The surface covered by the binder ran across helices and neighboring loop segments of a viral DUF4326 domain-containing protein, and it mixed hydrophobic side chains with charged ones. The binder was a 125-residue nanobody (VHH), numbered here sequentially along its chain rather than by an antibody scheme.

Target sequence: MTICTVVNVKHERCDVRIQRGTIWGNPYGEPHWKRQDYLDNYKKHLKHQIKTGVITLADLESLRGKKLGCGCKPLPCHGDILADLVNRMFKDVPNVDDFI

Starting nanobody: QVQLVESGGGSVQAGGSLRLSCAASGSTSSIIRMGWFRQAPGKEREGVAALQAPSGRTYYADSVKGRFTVSLDNAKNTVYLQMNSLKPEDTALYYCAAATLDDDYYDYNKGFAYWGQGTQVTVSA

Predicted starting complex, target first:
């Protein structure tokens, strides 16, 4: 199974860092927002970065099966949004009907 | 935003071959998956084949594996379905479909948002 996951870099090695300063980062920062607003804004940011080509489909596919590193877990973090997108976009299914 | 036009349907005897084409236009850079579906009279629509971008991974219904091949020509924004060793049970209206990145994609929604009008394939015994 090629599931993308999120880990806390304080406790586990990661394959890809997704913190601020990377193309995967959330520019809005935790201190300026309630946790849910921060995550909602990241969804909008991520969609924009994909539409403008800053994050390509190939970039996203490269995250398949990877451990994404953040400093937030077990708290909800922007990495959860990213991993969920990757797992939905690039899911491997036994039957073509399972895309429906 | 995305328009899909199928072509290449027709009538053929069992054992024959056909190649279907699906030309995509509009916001084609946002397409992440293209697929072929079919519907015979009185039956539910079923998946036939799909192609995932950008990896090019392909998926097939068990009933067509080894006989049908899906492929993509990026330069023409056209997906093809090569159908070989056709059988009477392959008779159906064949639809092209596309999944794109749009606002609804982040919600827990279905995979294909855009559909063509269909092209008829008839396989006689």
């Amino acid at each position: 199974m090629t599931i993308c996951t999120v880990v806390n870099v304080k406790h586990e090695r990661c394959d890809v860092r997704i913190q601020r300063g990377t193309i995967w980062g959330n520019p809005y920062g935790e201190p300026h927002w309630k946790r849910q607003d921060y995550l909602d804004n990241y969804k909008k940011h991520l969609k924009h970065q994909i539409k403008t080509g800053v994050i390509t489909l190939a970039d996203l596919e490269s995250l398949r099966g990877k451990k994404l590193g953040c400093g937030c877990k077990p708290l909800p973090c922007h990495g959860d949004i990213l991993a969920d997108l990757v797992n939905r976009m690039f899911k491997d299914v036994p039957n073509v009907d399972d895309f429906i | 935003q995305v328009q899909l036009v199928e072509s290449g349907g027709g009538s053929v005897q069992a054992g024959g071959s056909l190649r279907l084409s699906c030309a995509a236009s509009g916001s084609t850079s946002s397409i992440i998956r293209m697929g072929w579906f079919r519907q015979a009279p009185g039956k539910e629509r079923e998946g036939v084949a799909a192609l995932q971008a950008p990896s090019g991974r392909t998926y097939y219904a068990d009933s067509v594996k080894g006989r049908f091949t899906v492929s993509l020509d990026n330069a023409k924004n056209t997906v093809y379905l090569q159908m070989n060793s056709l059988k009477p049970e392959d008779t159906a209206l064949y639809y092209c479909a596309a999944a794109t990145l749009d606002d609804d994609y982040y919600d827990y929604n279905k995979g294909f948002a855009y559909w063509g009008q269909g092209t008829q394939v008839t396989v006689s015994a």

All structures and binding effects described here were computed, and experiments would be needed to confirm them. Each mutant was built on the current lead, meaning the best design up to that point, and compared with it. The starting nanobody, which could not be placed on the target with confidence, held that role first.

The predicted effect of Q52M/S55H/Y59A/D102P on binding was detrimental. Three edits lay in CDR2, and the fourth put a proline in CDR3. Neither the mutant nor its parent had a reliable pose, so no contact could explain the decline, and the edits were dropped.

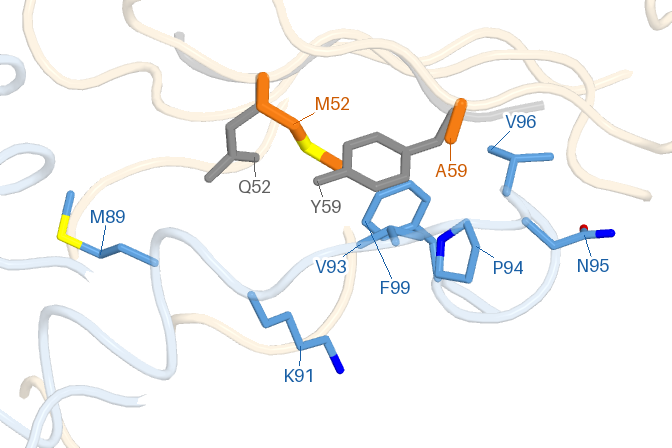
Y59A and Q52M near target Met89, Lys91, Val93 and Phe99, with old side chains in gray, new ones in orange and target residues in blue. Throughout, dashed lines are the polar contacts of just the one model drawn; only those that persist from model to model count as bonds in the text.

R57G seemed to hurt modelled binding. It removed a long, positively charged side chain from CDR2 and made the backbone more flexible. The placement was again too uncertain to say which change mattered, and the starting design remained the current lead.

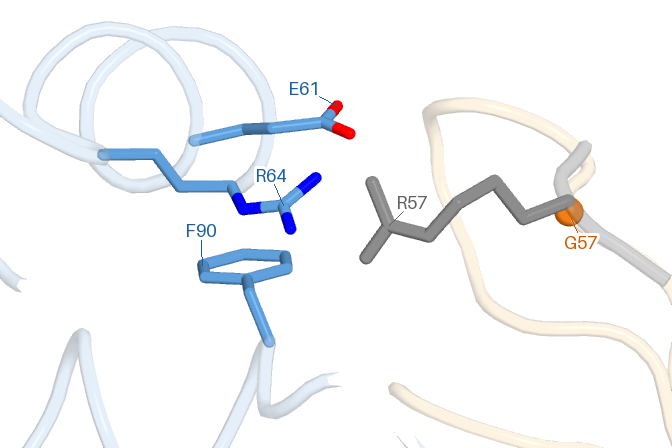
R57G with target Glu61, Arg64 and Phe90.

The A99F/L101Y mutant's predicted affinity for the target increased. With these aromatic side chains in CDR3, the nanobody took up a defined pose. Binder Phe99 rested against target Ile100, while binder Tyr101 lay across target Ile50, Leu57 and Met89. The broad rings probably covered this hydrophobic surface better than alanine and leucine could, although their separate shares were unknown. This mutant became the current lead.

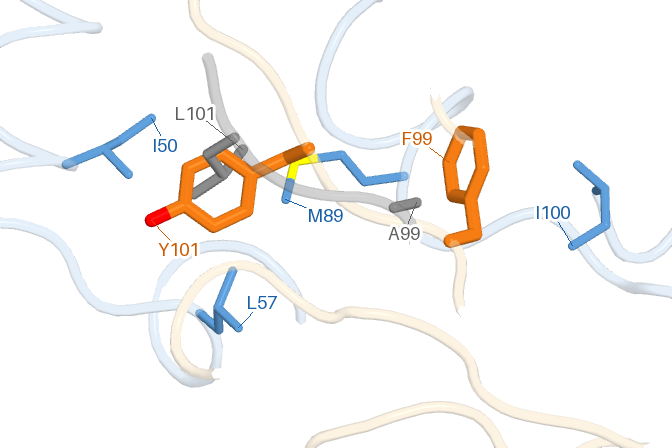
L101Y and A99F with target Ile50, Leu57, Met89 and Ile100.

The computed effect of Q52I/Y105F was favorable. In CDR2, Gln52 had hydrogen-bonded to the backbone of target Met89 and leaned on Phe90, whereas isoleucine only grazed Glu61, Phe90, Lys91 and Val93. In CDR3, the ring at 105 exchanged target Ile81 for Met89, keeping Leu85, Arg88 and a backbone hydrogen bond to Arg88.

Elsewhere, binder Arg57 gained a hydrogen bond to the backbone of target Phe90, binder Tyr59 met target Asp92, and binder Ala97 met target Phe99. The benefit may have come from this wider settling of the interface. Both edits were carried forward.

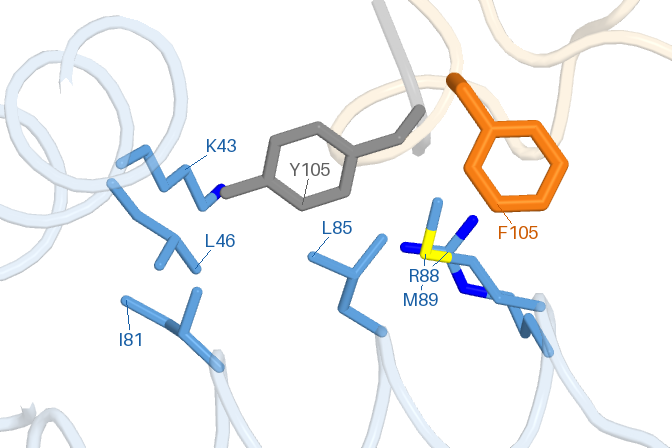
Y105F with target Ile81, Leu85, Arg88 and Met89.

S30L seemed to help modelled binding a great deal. Ser30, in CDR1, had made no lasting contact, and leucine just reached target Leu57. Meanwhile, binder Tyr106 gained contact with target Leu46 and a hydrogen bond to the backbone of Lys43. The leucine's light touch hardly explained so large a gain, so it may also have helped seat the loops. The edit joined the current lead.

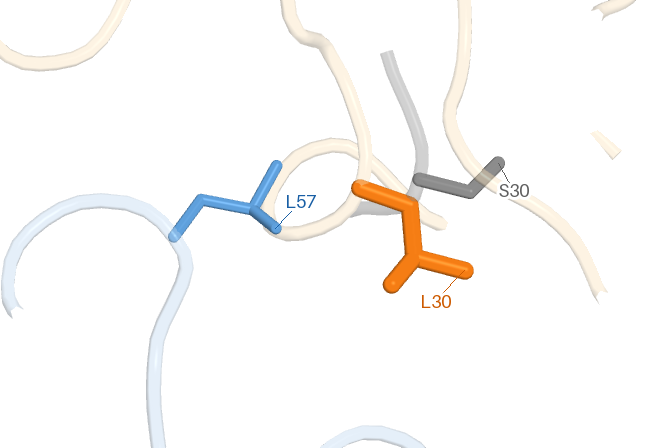
S30L with target Leu57.

The I32V/D103P mutant's predicted affinity decreased. The smaller valine in CDR1 kept isoleucine's contacts with target Met89 and Phe90. In CDR3, Asp103 had lain against target Lys47 and formed a salt bridge with Lys51, while proline simply rested against Lys51, and binder Asp104 took over the bridge.

Binder Tyr101 also lost target Leu57, and binder Phe105 lost Leu85 and its hydrogen bond to Arg88. New contacts from binder Leu30 and Tyr108 apparently did not compensate, and the pair was set aside.

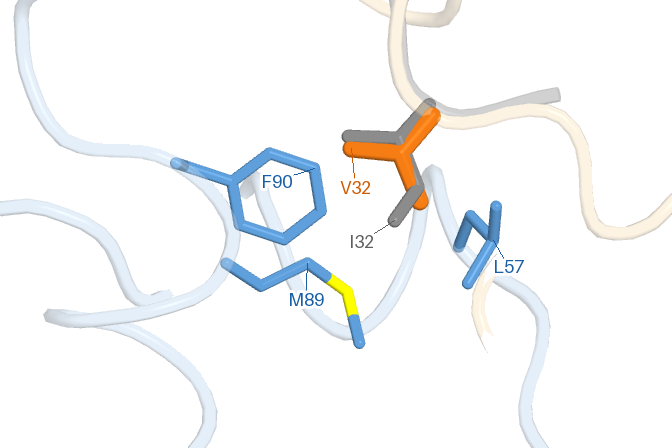
I32V with target Leu57, Met89 and Phe90.

The computed effect of F112I was about neutral. Neither side chain at this CDR3 position made steady contact with the target, which plausibly explained the tolerance. Binder Asn109 lost its packing against target Arg88 at little apparent cost. The current lead was unchanged.

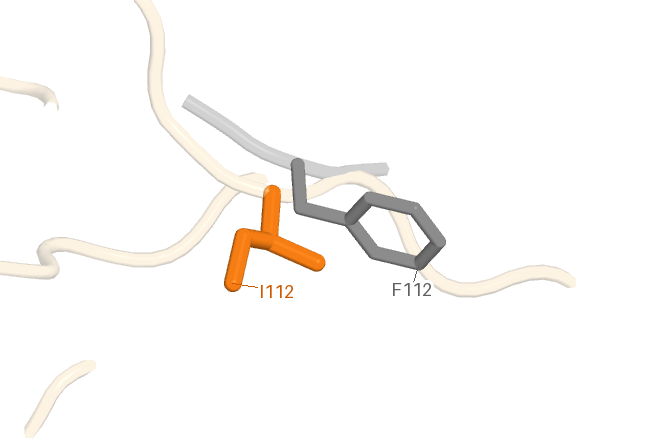
F112I, with no target residue close enough to be drawn.

I32L/Y101L seemed to hurt modelled binding badly. Leucine at 32 still met target Met89 and Phe90, but leucine at 101 retained only Met89, giving up the tyrosine's reach to Ile50 and Leu57. Nearby, binder Phe105 lost its packing against target Arg88 and Met89. Loss of the ring at 101 was the likelier cause, though it was not tested alone, and neither edit was kept.

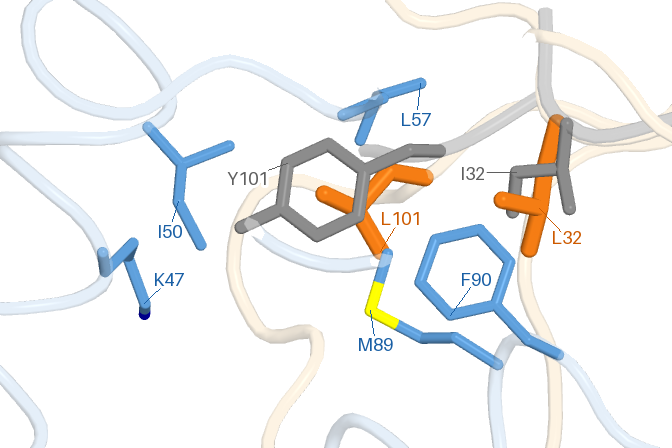
Y101L and I32L with target Ile50, Leu57, Met89 and Phe90.

The D103P/F105S/Y106K/F112I mutant's predicted affinity increased. Binder Phe105 had covered target Leu85, Arg88 and Met89, and binder Tyr106 had spread over Lys43, Leu46, Lys47, Ile50 and Leu85. Their replacements instead each made a backbone hydrogen bond to target Lys47. Pro103 again rested against target Lys51 as Asp104 took over the salt bridge, and position 112 stayed out of contact.

Binder Phe99 gained target Met89, and binder Tyr101 traded Leu57 for Leu85, while binder Asp107 lost a salt bridge to Lys47. CDR3 appeared to have rearranged, with binder Tyr108 lying on part of the surface that the removed rings had covered. Since D103P had earlier been part of an unfavorable pair and F112I had been neutral, the gain probably depended on the combination. All four edits entered the current lead.

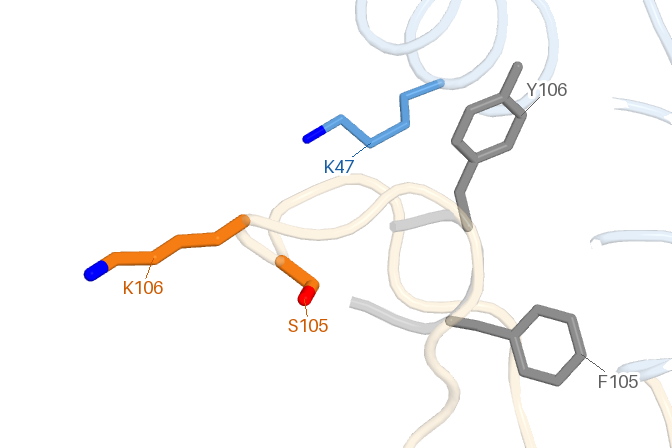
Y106K and F105S with target Lys47, with the old binder superimposed on the new pose.

The computed effect of R57S/D104Y was roughly neutral. Binder Arg57 had formed salt bridges with target Glu61 and Asp92 and a hydrogen bond to the Phe90 backbone, but it also sat against the like-charged Arg64. Serine made no steady contact. Tyrosine at 104 replaced the salt bridge to target Lys51 with packing, and binder Tyr59 lost target Asp92.

Exposed salt bridges often contribute little because water competes for the charges, and relief of the repulsion from Arg64 may have offset some loss. The current lead stayed as it was.

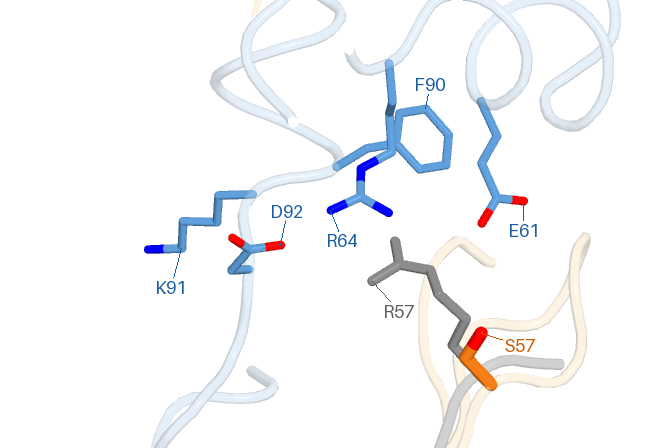
R57S with target Glu61, Arg64, Phe90 and Asp92.

I31L/P54G/S55L/Y101G seemed to hurt modelled binding severely. Binder Pro54 had nestled among target Leu57, Ala58, Glu61 and Phe90, and glycine held none of them. Leucine at 55 replaced hydrogen bonds to Glu61 with packing against Glu61 and Phe90. Glycine at 101 only brushed Leu85 and Met89, where tyrosine had pressed against Ile50 and Leu85, and position 31 lost a faint contact with Leu57.

The pose shifted, and framework Phe37 lost target Phe99. Stripping two rings from the interface probably removed both hydrophobic cover and loop rigidity. The mutant was discarded.

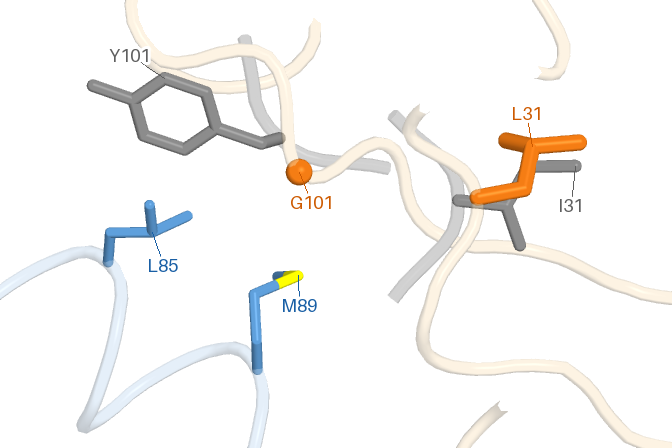
Y101G and I31L with target Leu85 and Met89, with the old binder overlaid on the new pose.

The F99P/P103Q mutant's predicted affinity fell sharply. Proline at binder position 99 touched target Phe99 and Ile100 but lost the phenylalanine's contact with Met89. Glutamine at 103 left target Lys51 and only skimmed Lys47 and Ile50. Between them, binder Tyr101 came away from both Ile50 and Leu85, suggesting that moving the proline had distorted CDR3. These edits were not retained.

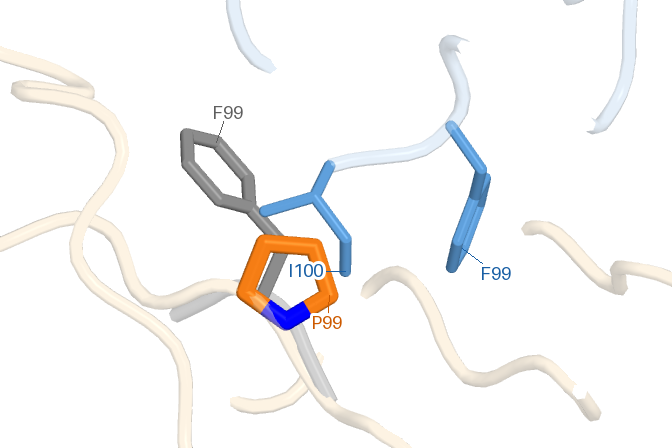
F99P with target Phe99 and Ile100, with the old binder aligned to the new pose.

The computed effect of A97M/Y108K was strongly detrimental. Binder Tyr108 had lain along target Lys43, Lys47, Ile81, Asp84 and Leu85 and hydrogen-bonded to Asp84. Lysine made a salt bridge to Asp84 and contacted Arg88, but abandoned the rest of that surface.

Methionine at 97 kept alanine's contacts with target Phe99 and Ile100, yet binder Phe37 lost target Phe99, perhaps through crowding. Binder Phe99 and Tyr101 also lost Met89 and Leu85, respectively. Either edit could have been responsible, and both were dropped.

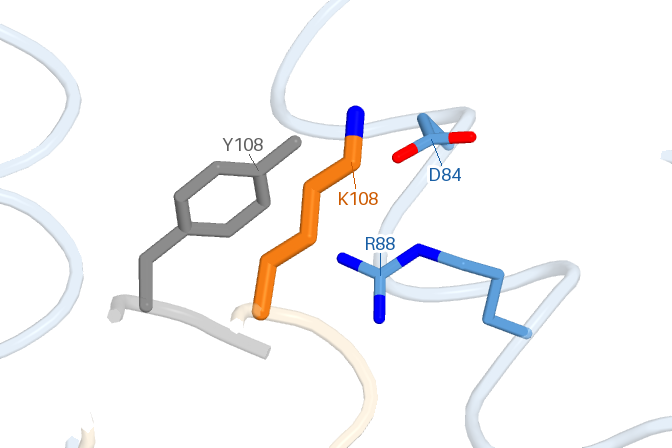
Y108K with target Asp84 and Arg88, with the old binder placed on the new pose.

I52R/Y101L/P103D/S105Y seemed to hurt modelled binding greatly. Where isoleucine had made only light contacts, Arg52 formed salt bridges with target Glu61 and Asp92 and engaged Phe90. However, it came close to the positive Arg64 and apparently displaced binder Arg57 from Glu61, while binder Ile32 and Pro54 lost Phe90.

Leucine at 101 again reached only Met89, Asp103 lost the proline's contact with Lys51, and Tyr105 added packing against Lys47 to the existing backbone bond. The new interactions probably could not replace the lost hydrophobic ones, and the current lead stood.

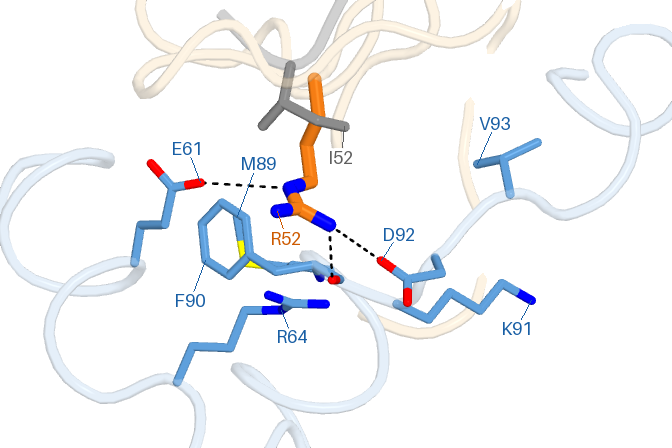
I52R with target Glu61, Arg64, Phe90 and Asp92.

The L30M/P54W/Y108R/N109Q mutant's predicted affinity decreased steeply, and it could no longer be placed reliably. In the current lead, binder Leu30 had grazed target Ile50 and Leu57, Pro54 had fitted beside Leu57 and Phe90, and Tyr108 and Asn109 had both hydrogen-bonded to Asp84 and touched Leu85. Tryptophan may have been too bulky, and arginine poorly suited to a site lined with lysines, but no new contacts were available to check this. The mutant was set aside.

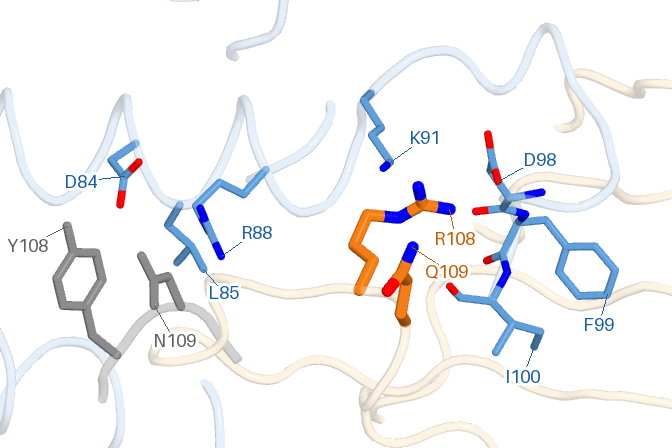
Y108R and N109Q near target Asp84, Leu85 and Arg88, with the mutant laid onto the earlier design's pose.

The computed effect of S55A/G111R was strongly detrimental. Binder Ser55 had made both side-chain and backbone hydrogen bonds to target Glu61, whereas alanine merely lay against it. Gly111 had brushed target Met89, and its replacement grazed the like-charged Arg88. Binder Arg33 and Phe99 lost interactions with Met89, and binder Ala97 lost target Phe99. Both the missing hydroxyl and the added bulk and charge were plausible causes, and neither edit was kept.

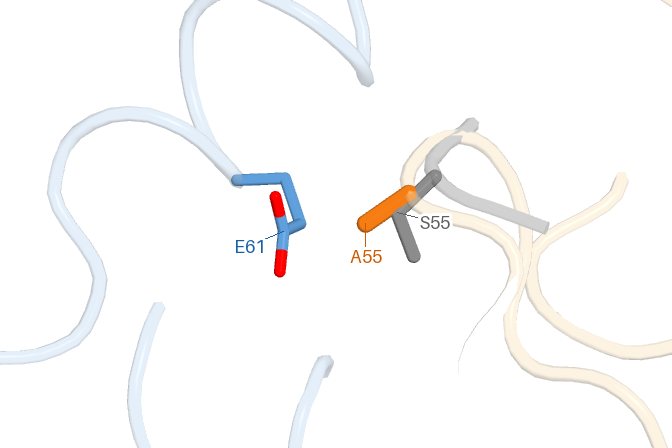
S55A with target Glu61.

The best design overall carried S30L/Q52I/A99F/L101Y/D103P/Y105S/Y106K/F112I relative to the start. It had a confidently modelled interface and was predicted to bind far better than the starting nanobody.

Final nanobody: QVQLVESGGGSVQAGGSLRLSCAASGSTSLIIRMGWFRQAPGKEREGVAALIAPSGRTYYADSVKGRFTVSLDNAKNTVYLQMNSLKPEDTALYYCAAFTYDPDSKDYNKGIAYWGQGTQVTVSA

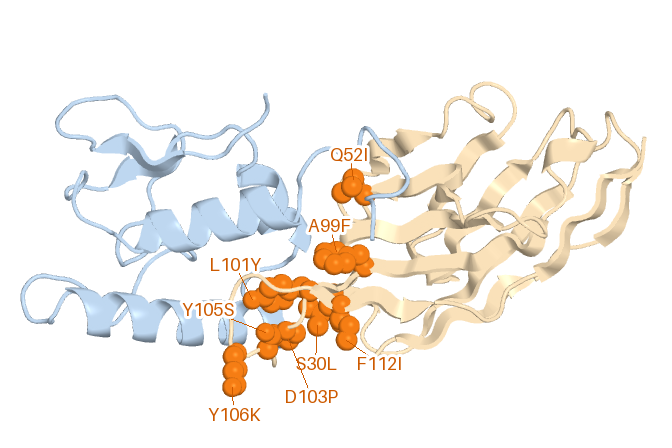
The whole final complex, with the target in pale blue, the binder in pale orange and side chains that differ from the start as orange spheres.

On this target, the predictions favored broad hydrophobic cover, with aromatic rings at binder positions 99, 101 and 108. Phe99 covered target Met89 and Ile100, Tyr101 covered Ile50 and Leu85, and Tyr108 lay against Ile81 and Leu85 while hydrogen-bonding to Asp84. Binder Ile32 and the compact Pro54 met target Phe90, and binder Phe37, Ala50 and Ala97 enclosed target Phe99. Leucine at 30 was the only edit that improved predicted binding when tested alone.

At the edges, the predictions favored keeping a small hydrogen-bonding residue at 55 for target Glu61, along with the CDR3 arrangement in which the backbone at 105 and 106 met target Lys47. Position 112 tolerated substitution, as did 57 and 104 when changed together in the final design. The changes to avoid, all seen only in combined edits, were removing the rings at 99, 101 or 108, replacing Pro54, enlarging Ala97, and crowding more positive charge near target Arg64 or Arg88.